# Mutating a minibinder against a Kaistia DUF982 protein

The binder covers a largely helical surface of a DUF982 domain-containing protein from Kaistia, where alanines and other nonpolar residues lie among charged side chains. The binder has 94 residues, and its first helix makes most of the starting contacts. All structures and changes in binding described here come from a computer model that assesses predicted interfaces, and none is measured.

Target sequence: MAQRPSISPRMLHHFEPVHVWEGIGKHRAISDVERAAEWLLERWPPAFSDTAAHAAARLACLEAWEDSLPAEYARAAFIVAAREAGILVPEEITGRPGRAGRVVPGR

Starting binder: QEEEEEEAEEEEEGMTPEERAILKKMRIEIIMYAVEIYNKYDELEEAREAGETEEAEEIEEEIKELKAKFRRLFLRYMRMLKKFRKEAKERAQQ

Computed backbone of the complex, before any changes:
Amino acid sequence: MAQRPSISPRMLHHFEPVHVWEGIGKHRAISDVERAAEWLLERWPPAFSDTAAHAAARLACLEAWEDSLPAEYARAAFIVAAREAGILVPEEITGRPGRAGRVVPGR
Amino acid sequence: QEEEEEEAEEEEEGMTPEERAILKKMRIEIIMYAVEIYNKYDELEEAREAGETEEAEEIEEEIKELKAKFRRLFLRYMRMLKKFRKEAKERAQQ
Repeated sequence: MAQRPSISPRMLHHFEPVHVWEGIGKHRAISDVERAAEWLLERWPPAFSDTAAHAAARLACLEAWEDSLPAEYARAAFIVAAREAGILVPEEITGRPGRAGRVVPGR
Repeated sequence: QEEEEEEAEEEEEGMTPEERAILKKMRIEIIMYAVEIYNKYDELEEAREAGETEEAEEIEEEIKELKAKFRRLFLRYMRMLKKFRKEAKERAQQ
């Protein structure tokens, strides 16, 4: 049974970019739920793969994919996990995106 | 490691609607804690940029407290998930 509406990724599963370190001096912009989930599963530092923050980020991606929560909640959870893992790129290097503002639950 | 969104759906195979509803409610609660921690980090950065060191220290303590509650809820969720999966497996073998 199809559980995903036929809506472009830009509208439902897209969010303001989050930049993460891929290697020394190299970073990537993550801007949708699918890329965030891929990163959490395939490219995460192993020492931080069994934490509550990592799990919450994966769960938030799942709920956003199922349209149970807005994609911005997955973004927030991903940022918390990325900060814990030491791969979150500081705002002053990217010029902006890590400061999308607070997320208000229930809106 | 094998913790994927599709794997989460498979982990609920054979569970009752009531069991799935309990787990979903816990997942939403876990996610809300992560969002609150995110918001607190945003508040912390604002306090640091404003030079309000006492406020920043208070926010840091709040974050530590939130992380502790978050971790406890996550462990409780994992125990509940394992319990429901075991019961579902036992039902399938009866």

Each design is made from, and compared with, the template, meaning the best design so far.

## Y38K

Q: What happens when the binder's Tyr38, in the first helix, becomes lysine?

A: Y38K is far less likely to bind, by the model. Tyr38 rests against the target's Ala76, Ile79 and Val103 and hydrogen-bonds to Arg75 and the Gly101 backbone. The mutant cannot be placed reliably, plausibly because lysine lacks the broad ring and brings positive charge near Arg75.

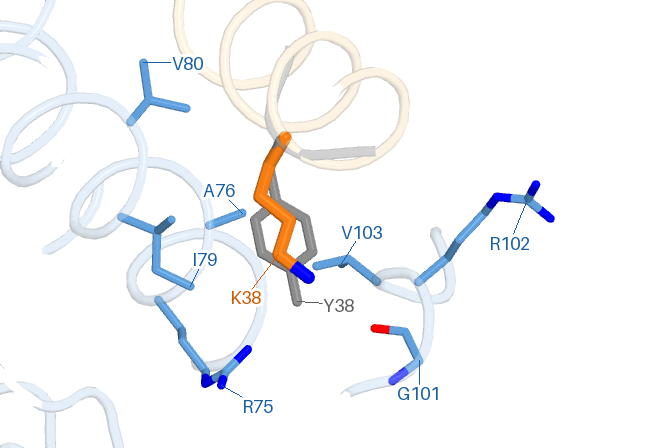
Y38K near the target's Arg75, Ala76 and Ile79, with the old side chain gray, the new one orange and target residues blue. Only one of the repeated predictions is pictured each time, with dashes for its possible hydrogen bonds; the text goes by what most predictions agree on, which may be fewer bonds.

## R71I

Q: How does isoleucine fare in place of Arg71, in the binder's second helix?

A: The calculation disfavors R71I. Both side chains only graze the target's Ala52, while the binder's Glu4 and Ala8 gain contacts with the target's Ala37 and Leu62, respectively. These contacts do not explain the decline.

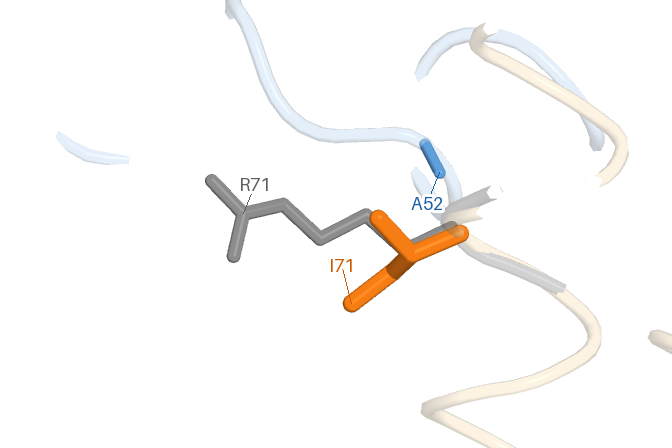
R71I beside the target's Ala52.

## I37V

Q: What follows from shortening Ile37 in the binder's first helix to valine?

A: With I37V, the modelled interaction gets much weaker. Ile37 lies against the target's Val80, whereas Val37 meets Leu59 in a different binding arrangement. Isoleucine's extra carbon may help seat the helix in its original position.

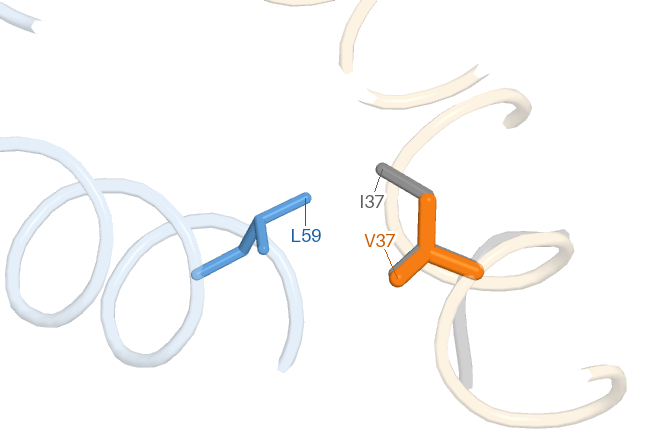
I37V with the target's Leu59, the old binder overlaid on the new pose.

## Y41Q

Q: What does glutamine do in place of the binder's Tyr41, further along the first helix?

A: Y41Q is favored by the calculation and becomes the template. Tyrosine simply leans on the target's Arg83, while glutamine keeps that contact and adds a hydrogen bond. A flexible polar group seems to suit this arginine, even though the binder's Tyr38 loses its hydrogen bond to the target's Arg75.

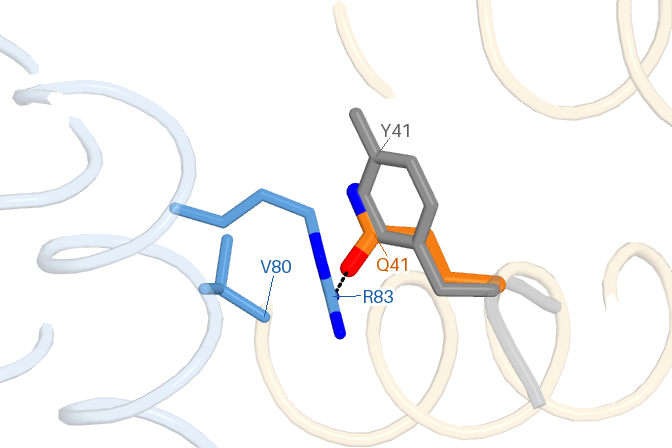
Y41Q with the target's Val80 and Arg83.

## R71A

Q: What if the binder's Arg71 is trimmed to alanine?

A: R71A makes the modelled interaction weaker. Alanine, like arginine, only brushes the target's Ala52, so the contacts offer no clear cause. Two nonpolar replacements of different size have now lost ground here.

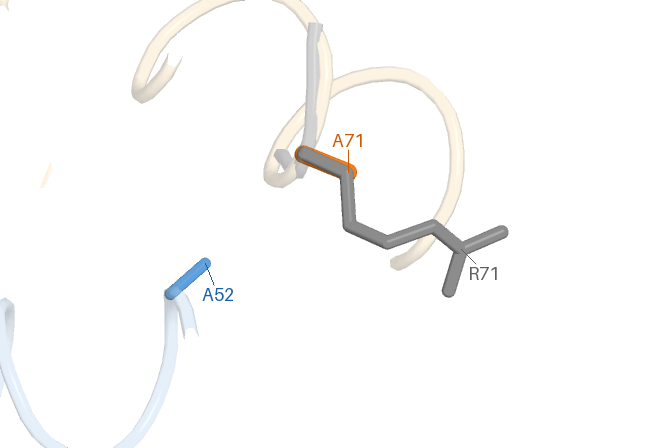
R71A next to the target's Ala52.

## Q1N and Q41Y

Q: How does the binder respond to asparagine at its first position and tyrosine back at 41?

A: Together, Q1N and Q41Y are less likely to bind, by the model. Neither residue at position 1 holds a lasting contact. Tyr41 still touches the target's Arg83 but gives up the hydrogen bond, the likelier cause given the result of Y41Q alone.

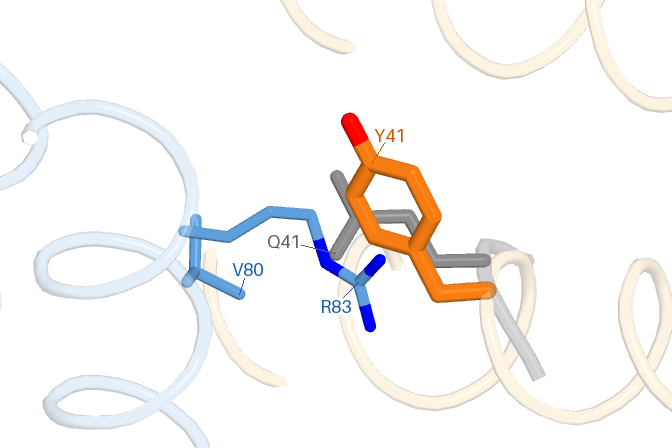
Q41Y with the target's Val80 and Arg83.

## L73S

Q: What comes of replacing Leu73 in the binder's second helix with serine?

A: L73S leaves the modelled interaction about the same, and the template keeps leucine. Neither side chain consistently reaches the target, which may be why a smaller, polar residue is tolerated.

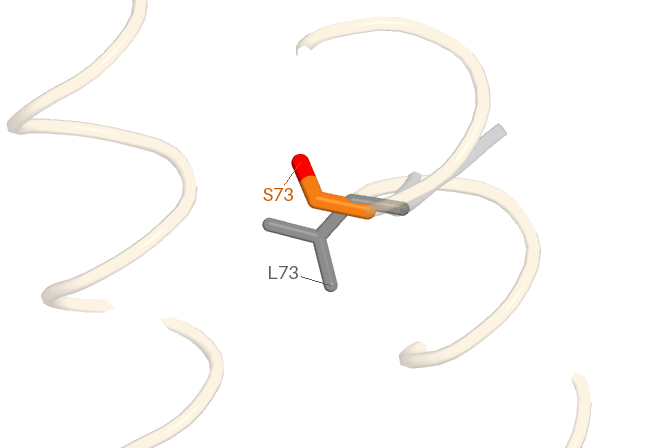
L73S, with no target residue near enough to be drawn.

## Q1S

Q: What does serine do in place of Gln1, at the tip of the binder's opening loop?

A: The calculation is essentially indifferent to Q1S, which is not kept. Glutamine has no persistent partner, and serine just skims the target's Leu41, apparently too lightly to matter.

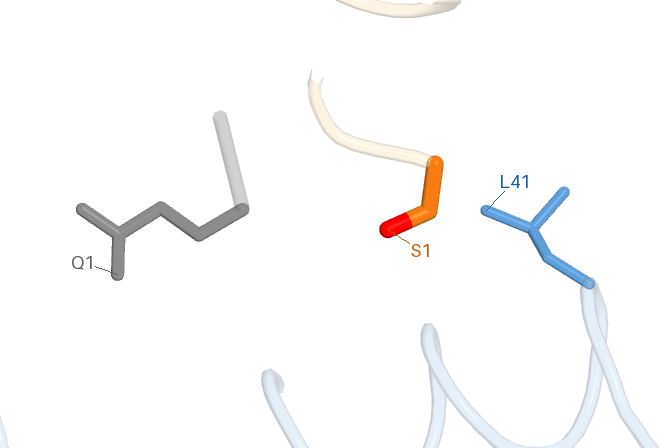
Q1S near the target's Leu41, the old binder overlaid on the new pose.

## Q41Y and D42N

Q: What happens when the binder takes tyrosine at 41 and asparagine in place of Asp42?

A: The modelled interaction gets weaker with Q41Y and D42N. Position 41 again loses its hydrogen bond to the target's Arg83. Asp42 touches the target's Arg99 and Arg102 and forms a salt bridge with Arg99, but neutral asparagine holds neither. The binder's Tyr38 regains its bond to Arg75, without rescuing the design. Since tyrosine at 41 is already disfavored, the effect of D42N itself remains uncertain.

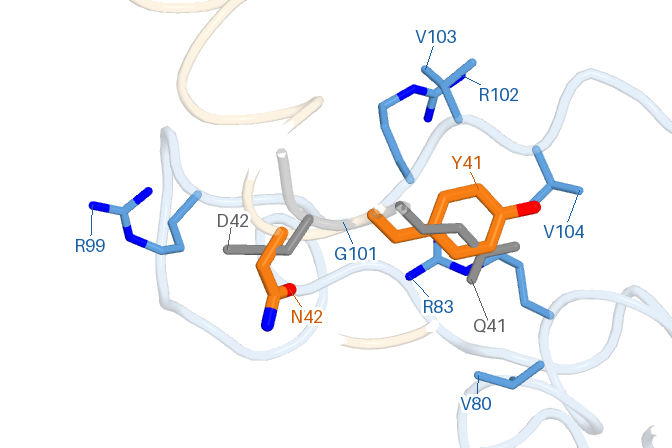
Q41Y and D42N with target residues including Arg83, Arg99 and Arg102.

## R71L

Q: How does leucine do in place of the binder's Arg71?

A: R71L is strongly disfavored by the calculation. The model finds no dependable placement for the mutant, which arginine's faint contact with the target's Ala52 does not explain. Isoleucine, alanine and leucine all remove a positive charge, so arginine may contribute through overall electrostatics or by supporting the binder's own fold.

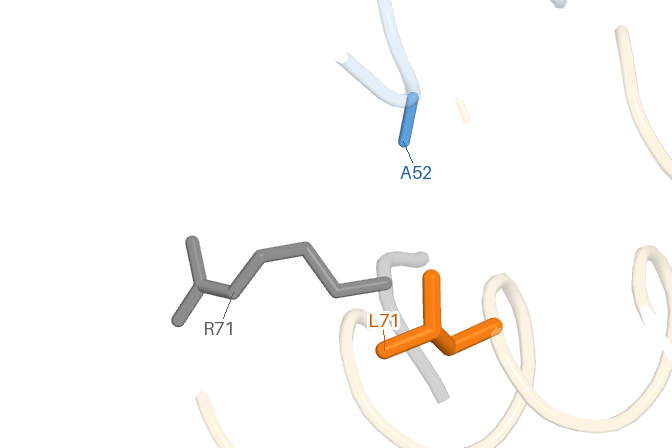
R71L alongside the target's Ala52.

## M32N and F70L

Q: What results from changing the binder's Met32 to asparagine and Phe70 to leucine, one in each helix?

A: With M32N and F70L the design is more likely to bind, by the model, and both enter the template. Met32 lies against the target's Leu69 and Tyr73, whereas Asn32 reaches Pro105 and Gly106 in the target's tail and hydrogen-bonds to the Gly106 backbone. Phe70 covers the target's Ala52, Ala53 and Ala56, while Leu70 touches only Ala52. The new bond or the reduced bulk could help, but neither mutation is tested alone.

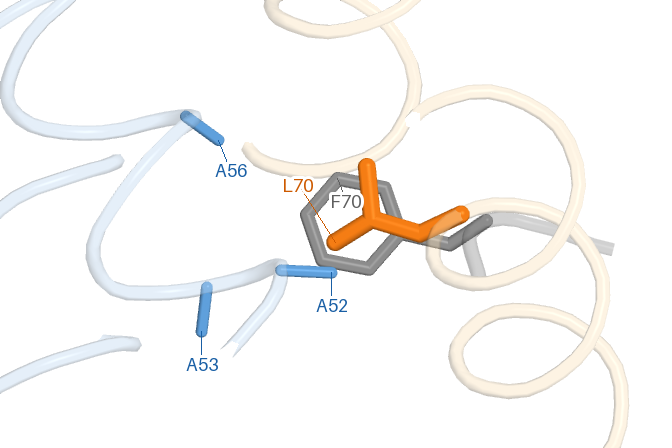
F70L with the target's Ala52, Ala53 and Ala56.

## E49Q

Q: What is the effect of neutralizing Glu49, late in the binder's first helix, with glutamine?

A: E49Q is about as likely to bind as the template, by the model, and is set aside. Glu49 forms a salt bridge with the target's Arg99 in the starting design, but in this template it has no regular partner. Glutamine finds none either, so there seems little to lose.

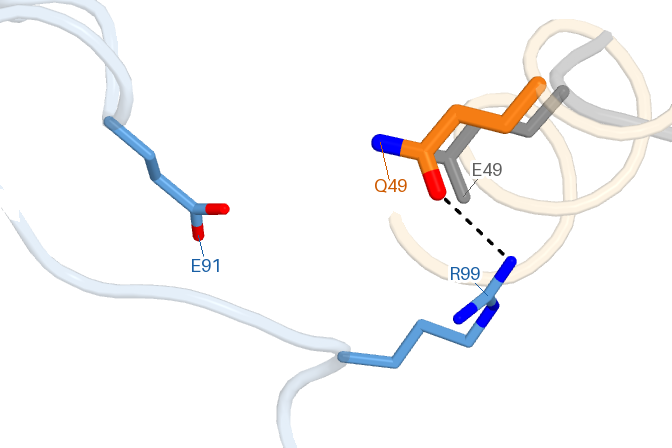
E49Q with the target's Glu91 and Arg99.

## E46Q

Q: And what does the same swap do at the binder's Glu46?

A: The modelled interaction is roughly unchanged by E46Q, so glutamate stays. Both side chains make only glancing contact with the target's Arg99, suggesting that this charge contributes little.

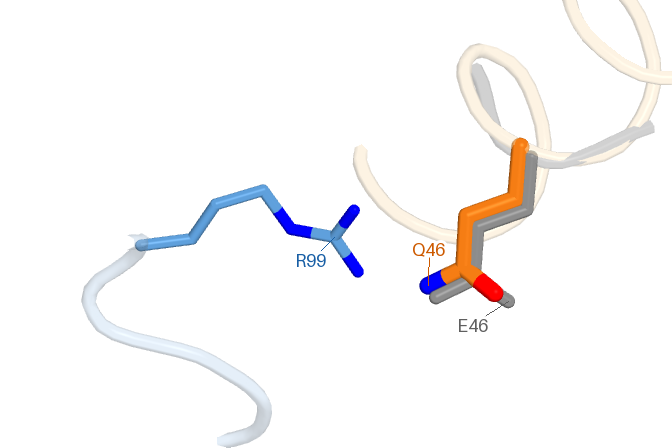
E46Q near the target's Arg99.

## Q41E

Q: What happens when the binder's Gln41 becomes negatively charged glutamate?

A: Q41E is neither favored nor disfavored by the calculation, and glutamine remains. Glutamate stays against the target's Arg83 and replaces the hydrogen bond with a salt bridge. Either polar pairing appears to serve, perhaps because the added attraction is offset by the cost of drawing a charge out of water.

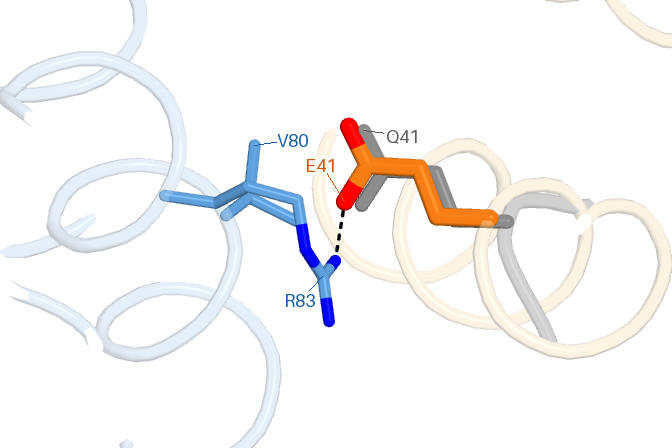
Q41E with the target's Val80 and Arg83.

## I30V and A34V

Q: How does the binder fare with valine at both Ile30 and Ala34, a turn apart in the first helix?

A: I30V with A34V makes the modelled interaction far weaker. Ile30 touches the target's Ala56 and Leu59, and valine keeps only Ala56. Ala34 sits against the target's Ala77, while valine also meets Ala56 and Val80. Lost contact at 30, crowding at 34, or valine's poorer fit in a helix could each contribute, and this design cannot separate them.

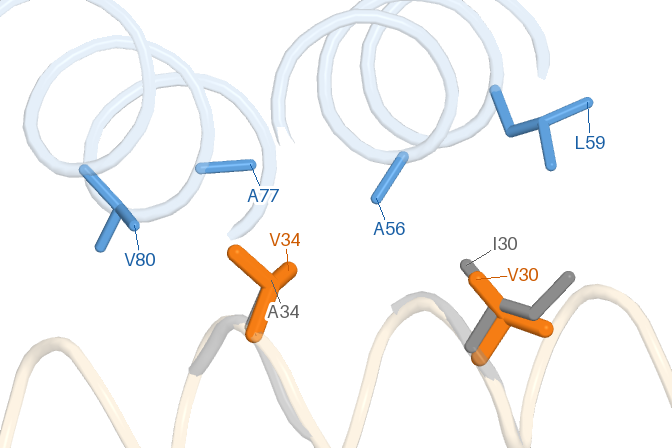
A34V and I30V with the target's Ala56, Leu59, Ala77 and Val80.

## F74N

Q: What does asparagine do in place of Phe74 in the binder's second helix?

A: The modelled interaction gets stronger with F74N, which joins the template. Phenylalanine rests on the target's Ala52 and Ala55, and asparagine retains just Ala52, with no new hydrogen bond to the target. The contacts alone do not explain the gain, though a smaller, polar residue may sit more easily at this edge of the interface.

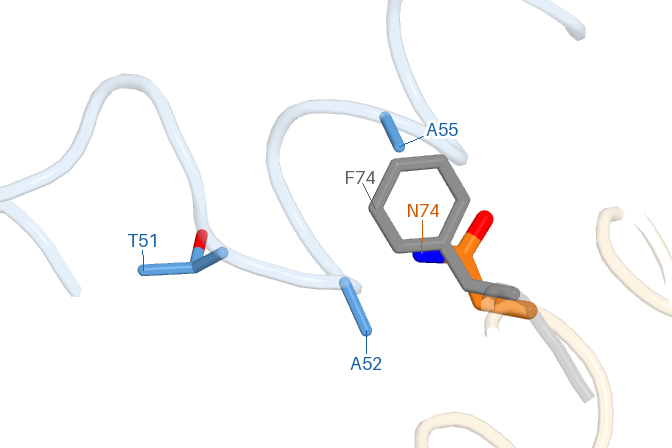
F74N with the target's Thr51, Ala52 and Ala55.

## A34L

Q: What if the binder's Ala34 grows into leucine?

A: By the model, A34L is much less likely to bind. Alanine touches only the target's Ala77, while leucine also reaches Ala53, Ala56, Ala57 and Val80. The binder's Tyr38 and Tyr77 gain contacts with the target's Val80 and Leu59, respectively. More contact need not mean a better fit: leucine probably crowds a space where the helices approach closely, a reading that also fits the design containing A34V.

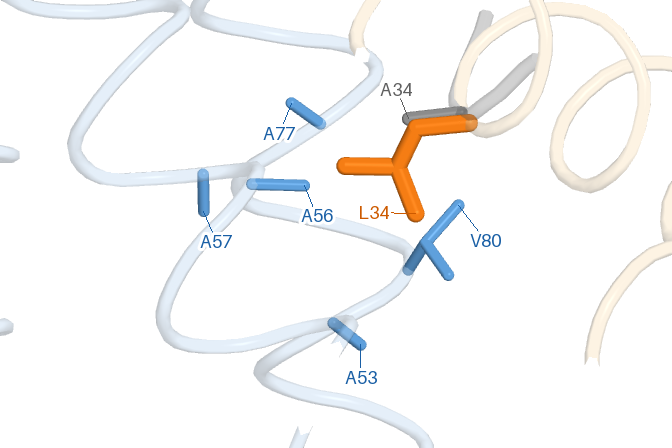
A34L among the target's Ala53, Ala56, Ala57, Ala77 and Val80.

## K24Y and I37V

Q: What comes of pairing tyrosine at the binder's Lys24 with valine at Ile37, both in the first helix?

A: The calculation heavily disfavors K24Y with I37V. In the template, Lys24 forms a salt bridge with the target's Glu63 and a hydrogen bond to Ser68, while Ile37 meets Val80. The mutant has no trustworthy predicted position. Tyrosine cannot make that salt bridge, but I37V alone is very damaging in an earlier design, so the share due to K24Y is unknown.

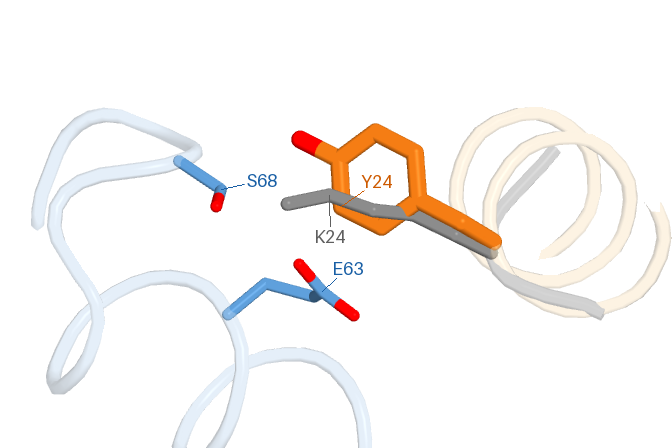
K24Y with the target's Glu63 and Ser68, the variant overlaid on the earlier design's pose.

## What this target wants from a binder

The best design carries M32N, Y41Q, F70L and F74N. Its modelled interaction is far stronger than that of the starting binder, and its interface is predicted with confidence.

Final binder: QEEEEEEAEEEEEGMTPEERAILKKMRIEIINYAVEIYNKQDELEEAREAGETEEAEEIEEEIKELKAKLRRLNLRYMRMLKKFRKEAKERAQQ

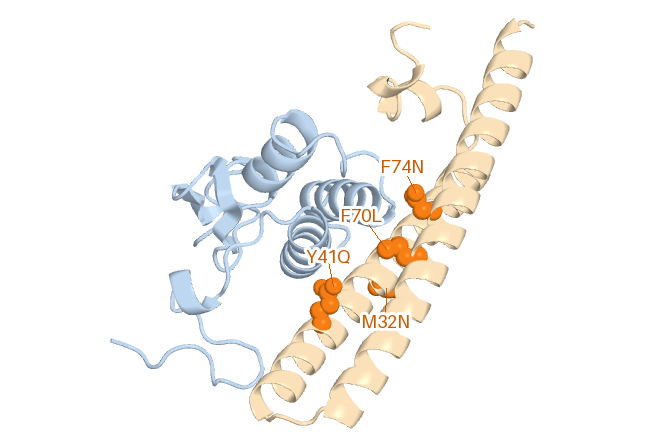
The whole final complex, with the target pale blue, the binder pale orange and side chains that differ from the start as orange spheres.

The predictions favor a closely fitted nonpolar face on the binder's first helix. Ile28, Ile30, Ile31 and Val35 cover the target surface around Leu59, Leu69 and Tyr73, although none is mutated alone. Position 34 does best as a small alanine opposite the target's Ala77, position 37 as isoleucine against Val80, and position 38 as tyrosine over Ala76 and Ile79.

Polar partners flank this face. The binder's Lys24 and Arg27 pair with the target's Glu63, while Asp42 and Glu45 pair with the target's Arg99 and Arg83, respectively, though their separate contributions are untested. At binder position 41, the calculation favors glutamine or glutamate to engage Arg83.

On the second helix, near the target's Ala52, the predictions favor asparagine over phenylalanine at 74 and retaining arginine at 71. Leu70 is favored in combination with Asn32, whose bond to the target's tail does not persist in the final model. The tested mutations at binder positions 46, 49 and 73, and serine at 1, make little predicted difference.

The model argues against extra bulk at 34, valine at 37, lysine at 38, tyrosine at 41 and nonpolar replacements at 71.